An exposed β-strand presents a binder with two chemical tasks: pairing with backbone groups that would otherwise bond to water, and accommodating the side chains that project on either face. On the DUF5615 domain-containing protein from Planctomycetota, the site in question was the C-terminal strand, a largely nonpolar stretch flanked by a charged loop and a helix. The structures described here, and every gain or loss in binding, came from computation and not from experiment.

The target sequence: MTQAAIQFHLDECIPERVAHGLRRLDRECTTTHEAELRGATDLDHVEYCRKHAKVLVTRDRDFLRIADQGHEHAGIIFWTEKHPPSQLVRDIDALCFQTTLAELRNAVIYV

The starting design, a 69-residue minibinder: QLLERDVELRINRLASGRLLVQILRKDGSSSIFPRAKRAERDGDTVTVYMADGSVIIFDADDAEVIAFN

A model of the two together, with the target as the first chain:
């Protein structure tokens, strides 16, 4: 049985080349611009991701606070910024082999 | 797989030698570290050491705490 493919949404502060890198690896993602979420609140991003079953990729600690407050989500990947965007792409790709969409529900993933 | 009083801590060794660490909470939320160097539990505190030198500290009864090493 084929598992549902994990899709990603990139927060405004994630470099565009991360989206390009993910797509070269056949990982589906959207950017804040493509989703027409520029200027949207952090909760708007979380709700967009929850509604579309997308894993949010961010480096903004505000999303950690939102998750801690009990807001449901489809997964949040928090980039610690200790490594370059190319490693972020590789970590996200590896995650797809290690987890399922169900396991990512309400999970915060530290990369 | 280790069980904690207020959280469940699961550790799986990857082929790379890194660890997949999962902290599972009673409310259904979790924290996942796909390439950790190691993880430690001391009572109600779980500490995860990431490959990039970051250290993430969780108190099982409180909000997560992120500390830089």
């Amino acid at each position: 049985m084929t598992q549902a493919a994990i899709q990603f949404h990139l927060d405004e502060c994630i470099p565009e080349r991360v989206a390009h890198g993910l797509r070269r690896l056949d990982r589906e993602c959207t950017t804040t611009h493509e989703a027409e979420l520029r200027g949207a609140t952090d909760l708007d991003h979380v709700e967009y991701c929850r509604k579309h079953a997308k894993v949010l990729v961010t480096r903004d600690r505000d999303f950690l606070r939102i998750a801690d407050q009990g807001h449901e989500h489809a997964g949040i990947i928090f980039w610690t910024e200790k490594h370059p965007p190319s490693q972020l792409v590789r970590d996200i790709d590896a995650l797809c082999f290690q987890t399922t969409l169900a396991e990512l529900r309400n999970a915060v993933i530290y990369v | 797989q280790l069980l904690e009083r207020d959280v469940e801590l699961r550790i799986n060794r990857l082929a790379s030698g890194r660890l997949l660490v999962q902290i599972l909470r009673k409310d259904g939320s979790s924290s996942i570290f796909p390439r950790a160097k190691r993880a430690e539990r001391d009572g109600d505190t779980v500490t995860v050491y990431m490959a990039d030198g970051s250290v993430i500290i969780f108190d099982a009864d409180d909000a997560e705490v992120i500390a830089f090493n």

Binder S30 and I32, in strand 3, formed backbone hydrogen bonds with target N106, V108 and Y110. Binder F33, M50, I56, F58 and E64 gathered around target Y110, while binder R35 made a salt bridge with target D91 in the helix. Each round mutated the best binder so far, the working design, and was judged against it.

Round 1 combined S31->N, P34->A and F68->Y. Binder S31 had grazed target V108 and Y110, P34 had rested on target I109 and V111, and F68 on target K82. The predicted takeaway was that binding deteriorated sharply. Binder A34 made a backbone hydrogen bond with target Y110, and Y68 packed against that residue, but the pose shifted and binder M50 left target Y110 and V111. The new contacts apparently did not repay the lost nonpolar packing.

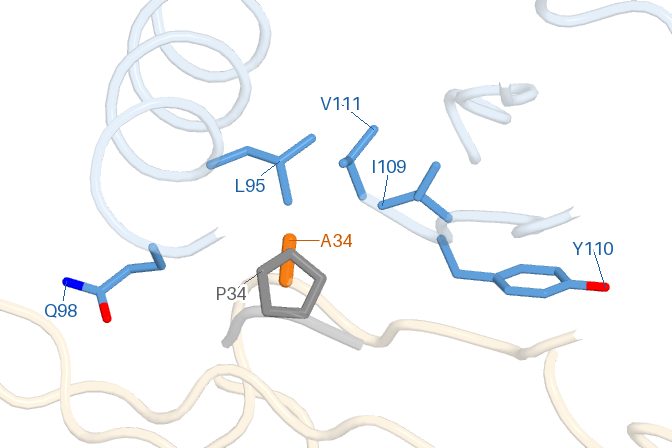
P34->A near target I109, Y110 and V111, with the old side chain gray, the new one orange and target residues blue. In every panel, a dashed line is a polar contact in that particular model; some don't hold up in repeat predictions, and the text doesn't count them.

Round 2 introduced R35->K, D52->M and A63->D. Binder R35 had paired with target D91, loop residue D52 had hydrogen-bonded to target T80 and lain against K82 and H83, and A63 had brushed target D68. The computed verdict was improved binding, and this became the working design. Binder K35 kept the salt bridge, while M52 packed on target E81 and H83 and made a backbone hydrogen bond to E81. Removing a carboxylate beside that glutamate plausibly helped, although no mutation was isolated and binder D63 now sat near the like charge of target D68.

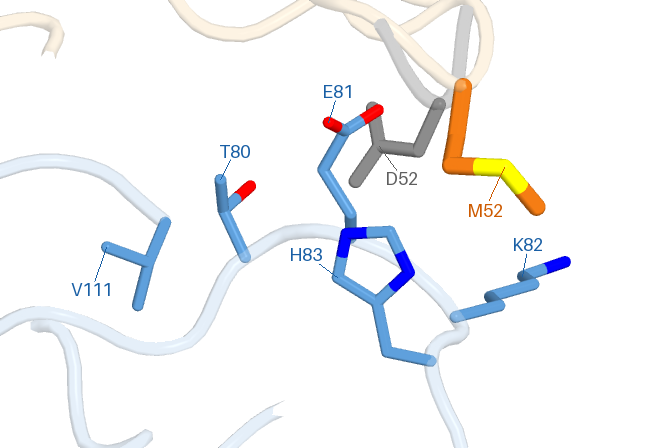
D52->M beside target T80, E81, K82 and H83.

Round 3 tried Q22->A, K35->R and I56->Y. Binder Q22, in strand 2, had no lasting target contact, K35 held target D91, and I56, in strand 6, packed on target Y110. The predicted effect on binding was strongly unfavorable, and no reliable pose emerged. Arginine had already served at position 35 in the starting design, so suspicion fell more on the other two mutations.

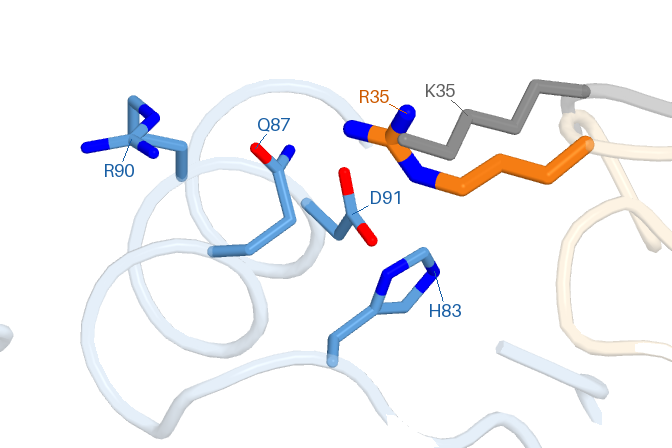
K35->R overlaid on the earlier pose, near target Q87, R90 and D91.

Round 4 made S54->K, I56->K and I66->T. Binder S54 had skimmed target T80 and E81, I56 had lain on target Y110, and I66, in strand 7, on target R61. Binding was predicted to weaken. None of the new residues kept a steady contact, and binder M52 lost target H83. Replacing two isoleucines with polar side chains probably gave up useful nonpolar surface.

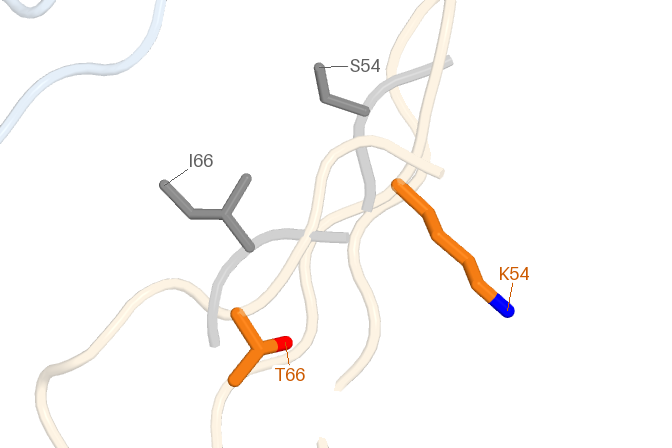
I66->T and S54->K, with the old binder overlaid on the new pose.

Round 5 paired G28->A with E64->Q. Binder G28, in strand 3, had lightly touched target R105 and N106, while E64, in strand 7, had hydrogen-bonded to and packed on target Y110. The verdict from the model was much weaker binding. The binder docked differently, with A28 glancing off target Q87 and R90, and Q64 off target K82. Glycine may have allowed a backbone shape that alanine resists, or the amide may have been a poorer partner for the tyrosine.

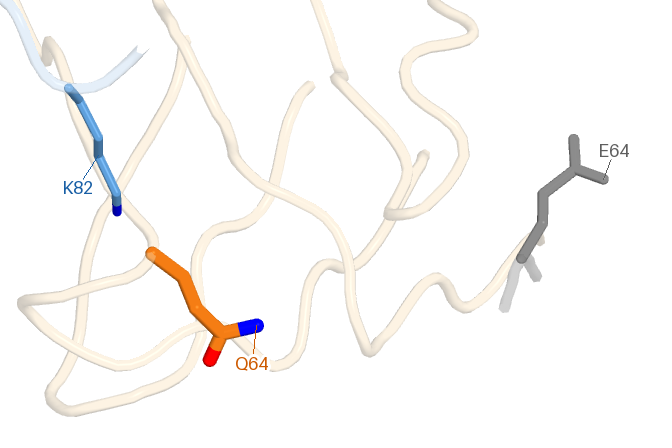
E64->Q near target K82, with the old binder overlaid on the new pose.

Round 6 brought I32->K, M52->F and D63->S. Binder I32 had paired with the target strand and covered its A107 and I109, M52 had engaged target E81 and H83, and D63 had lain near target D68. The effect was computed to be highly unfavorable. In a different pose, binder K32 met target Q98, F52 had no steady partner, and S63 made a backbone hydrogen bond with target K82. A charge on the nonpolar face of the paired strand was a likely cause.

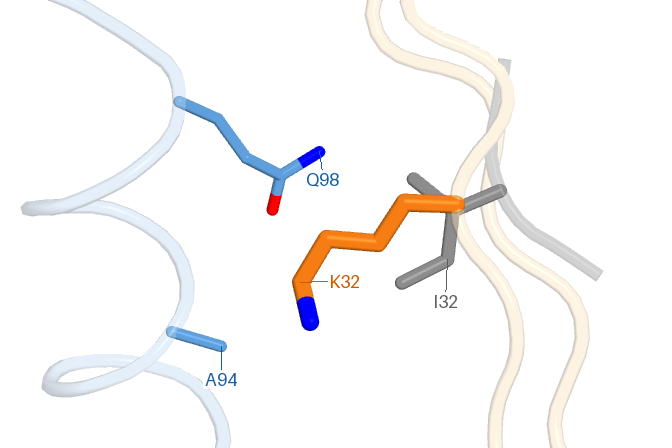
I32->K near target A94 and Q98, with the old binder overlaid on the new pose.

Round 7 tested S29->D and F58->M. Binder S29 had just reached target N106, and F58, in strand 6, had packed on target Y110. The takeaway was a steep predicted loss, with no dependable pose. Removing an aromatic neighbor of the tyrosine or adding charge beside the paired strand could each have been responsible.

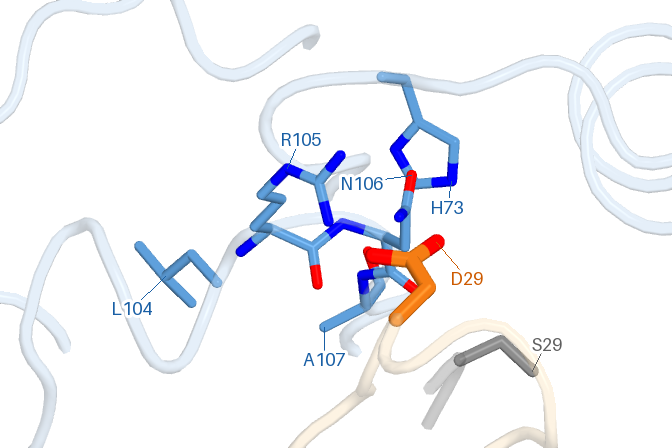
S29->D overlaid on the earlier pose, near target R105, N106 and A107.

Round 8 joined D6->Y to K35->R. Binder D6, in a loop, had no steady target contact, and K35 was bridged to target D91. The modelled verdict was far weaker binding. The binder adopted another pose, in which neither new residue held the target. Since arginine could form that bridge in the starting design, an indirect effect of binder Y6 was possible, but the contacts did not explain the result.

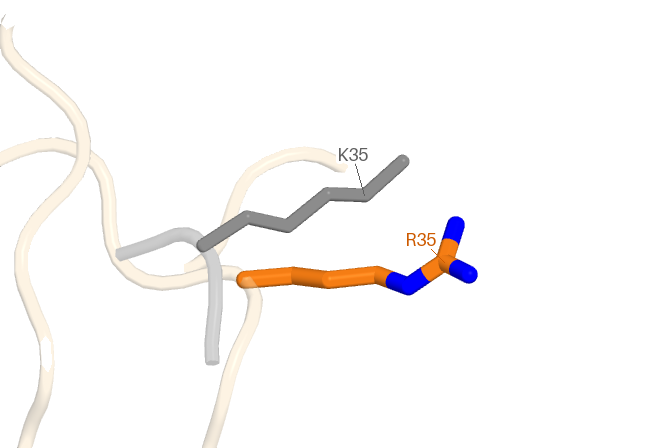
K35->R, with the old binder overlaid on the new pose.

Round 9 combined S31->L with K35->R. Binder S31 had made only marginal contact with target V108 and Y110, and K35 had paired with target D91. The predicted effect was favorable, and the variant became the working design. Binder L31 packed on target Y110, and R35 kept the salt bridge. Elsewhere, binder R25 paired with target D68, S29 settled on target N106, and S54 made a backbone hydrogen bond with target E81. Leucine probably covered the tyrosine ring better than serine had, though it was not tested alone.

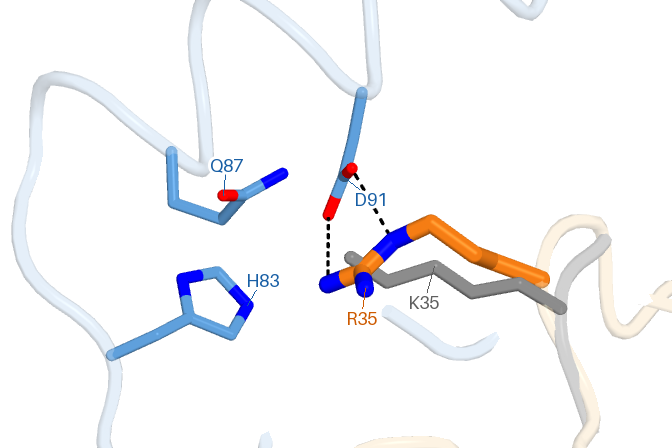
K35->R beside target H83, Q87 and D91.

Round 10 applied S29->T and R35->Y. Binder S29 had packed on target N106, and R35 had neutralized target D91. Binding was predicted to deteriorate greatly. Binder T29 kept its contact, while Y35 packed on target D91 and A94 and hydrogen-bonded to the backbone of D91 and L95. However, binder S30 lost its backbone bond to target N106, and L31 left target Y110. A neutral ring seemed a poor substitute for the ion pair, although the branched threonine might also have disturbed the strand.

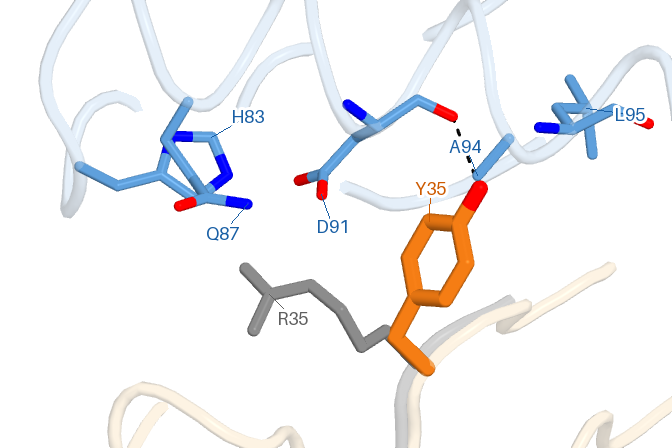
R35->Y beside target D91, A94 and L95.

Round 11 made I11->A and I56->Y. Binder I11, in strand 1, had no regular target contact, and I56 lay on target Y110. The computed verdict was much worse binding. Binder Y56 reached target T80 as well as Y110, but M50 lost target T80 and E81, and S29 lost target N106. The larger ring may have displaced the methionine, or trimming I11 may have loosened the binder's fold.

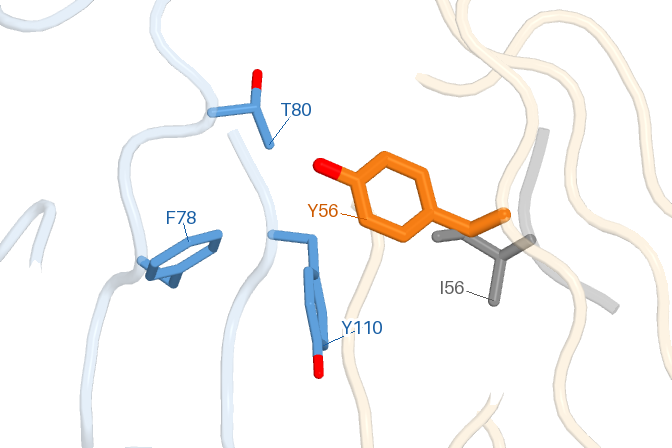
I56->Y beside target F78, T80 and Y110.

Round 12 introduced P34->A and A67->E. Binder P34, just beyond strand 3, had covered target I109 and V111, whereas A67, in strand 7, had no steady partner. The modelled effect was severely unfavorable. The pose changed, leaving binder A34 grazing target Q98 and E67 unengaged. Proline offers both a nonpolar ring and a constrained backbone, and either might have helped to seat the strand.

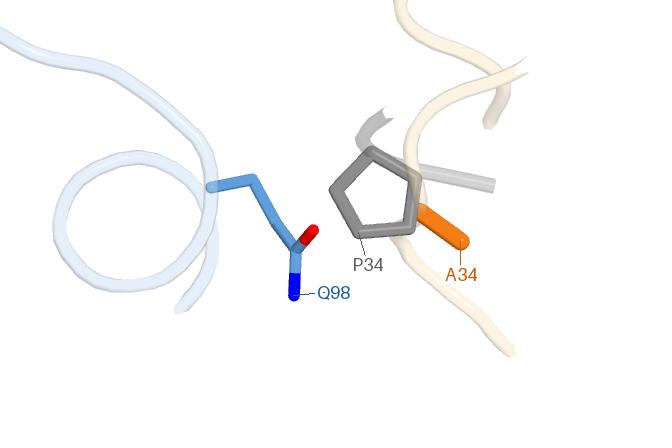
P34->A near target Q98, with the old binder overlaid on the new pose.

Round 13 tried L20->I, L31->F and F68->Y. Binder L20, in strand 2, had brushed target Q98, L31 had packed on target Y110, and F68 had by now settled on target F78, T80 and Y110. The takeaway was a large computed fall in binding. Each new residue extended its reach: binder I20 packed on target Q98, F31 added target V108, and Y68 added target R61. Yet binder S29 lost target N106, and M50 and A51 lost target E81. Extra bulk around the tyrosine may have pried these edges loose.

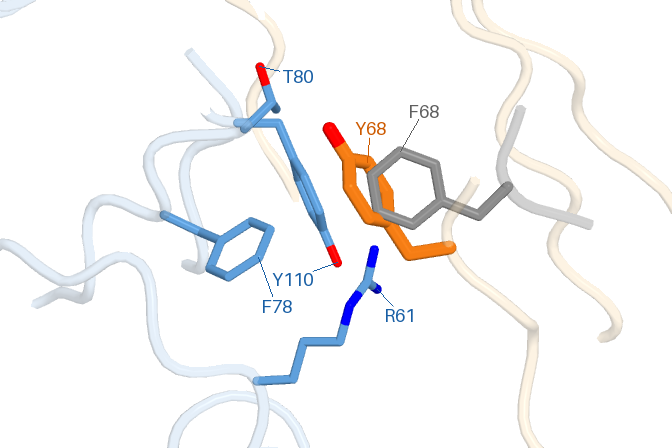
F68->Y among target R61, F78, T80 and Y110.

Round 14 paired P34->H with M50->D. Binder P34 had rested on target I109 and V111, and M50, in strand 5, had spanned target T80, E81, Y110 and V111. The predicted verdict was far poorer binding, and no trustworthy pose was found. Both mutations put polar groups against nonpolar surface, and the aspartate would probably also have repelled target E81.

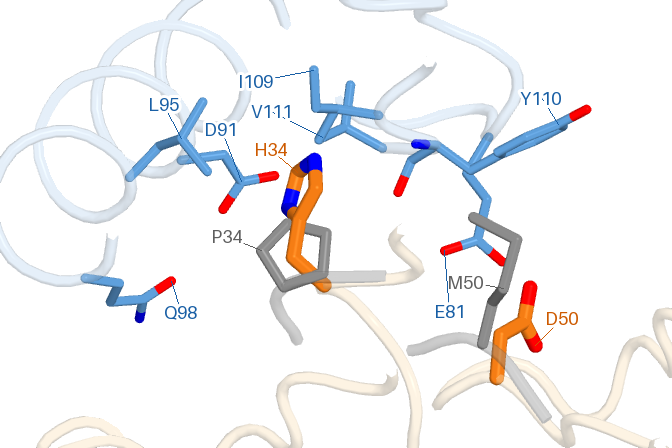
P34->H and M50->D overlaid on the earlier pose, near target E81, I109, Y110 and V111.

Round 15 tested L20->I and A51->G. Binder L20 had skimmed target Q98, and loop residue A51 had made a backbone hydrogen bond with target E81. The expected effect on binding was strongly unfavorable. Binder I20 packed on target Q98, but G51 made no steady contact, and M50 and M52 also released target E81. Glycine may have left the loop too flexible to hold the glutamate.

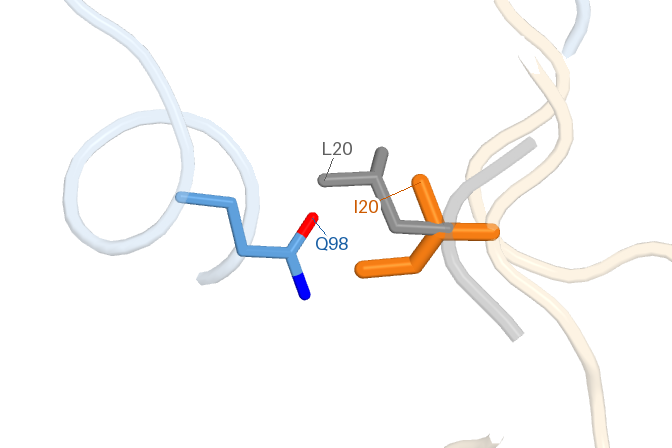
L20->I beside target Q98.

Round 16 brought K37->E, V65->L and A67->E. Binder K37, in strand 4, and A67 had no lasting target contacts, while V65, in strand 7, had grazed target Y110. Predicted binding deteriorated markedly. None of the new residues engaged the target, the pose shifted, and binder M50 and A51 lost their hold on the target loop. Added negative charge might have contributed, but direct contacts offered no explanation.

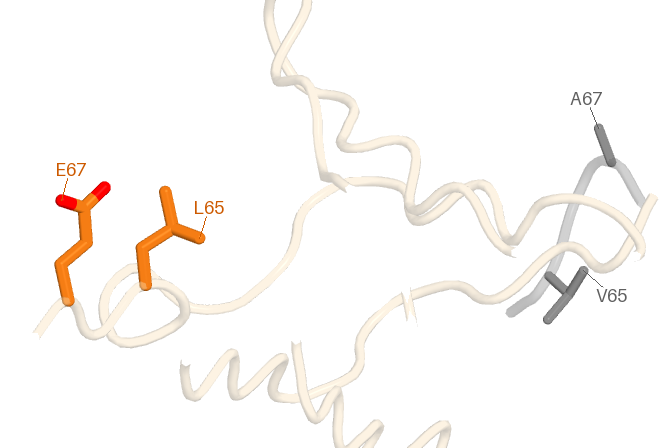
V65->L and A67->E, with the old binder overlaid on the new pose.

Round 17 combined S29->T, P34->A and A67->E. Binder S29 had packed on target N106, P34 on target I109 and V111, and A67 had no steady contact. The computed verdict was much weaker binding. In a different pose, binder T29 only brushed target Q87, and A34 target Q98. This resembled round 12, suggesting that the two shared mutations were enough to unseat the binder.

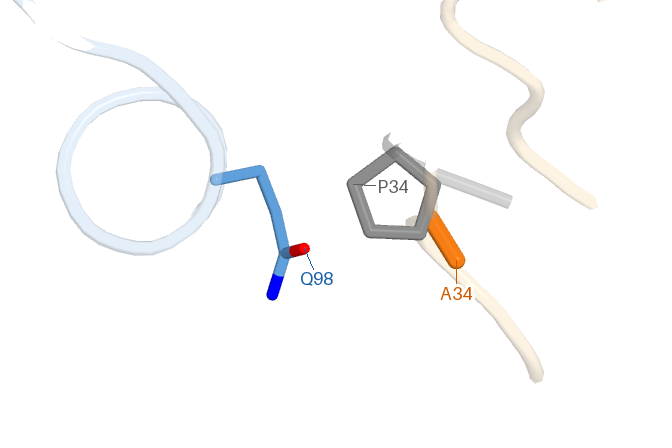
P34->A near target Q98, with the old binder overlaid on the new pose.

The best design overall came from round 9. It carried S31->L, D52->M and A63->D, with position 35 restored to arginine. It was predicted to bind far better than the starting design, and its interface was modelled with confidence.

Its sequence: QLLERDVELRINRLASGRLLVQILRKDGSSLIFPRAKRAERDGDTVTVYMAMGSVIIFDADDDEVIAFN

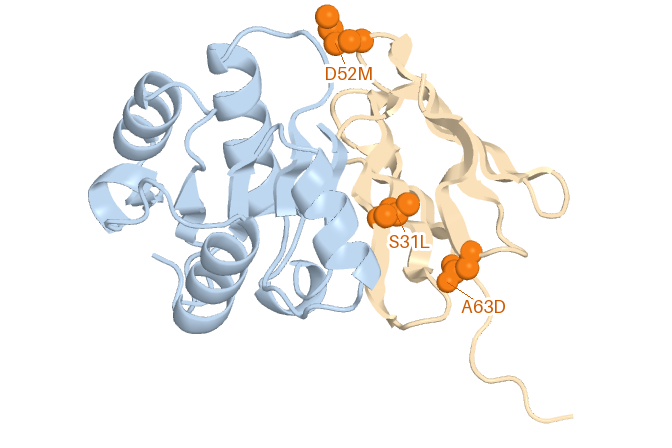
The final complex, with the target pale blue, the binder pale orange and side chains that differ from the start as orange spheres.

The predictions favored a binder that paired with the target's terminal strand through positions 30 and 32 and covered both of its faces. On one, binder I32 and P34 supplied compact nonpolar contacts to target A107, I109 and V111. On the other, binder L31, F33, M50, I56 and F68 enclosed target Y110. At the margins, the favored design held target E81 with the backbone of binder residues 51 to 54, placed methionine at 52, and answered target D91 and D68 with positive side chains at binder positions 35 and 25.

Because mutations always came in groups, the warnings apply to patterns more than to single residues. The predictions disfavored variants that put charge at binder positions 32, 50 or 56, replaced P34, crowded target Y110 with larger rings, loosened the loop against target E81, or gave up the positive charge facing target D91. Extra local contacts brought no predicted benefit when the strand pairing or the hold on the target loop slipped.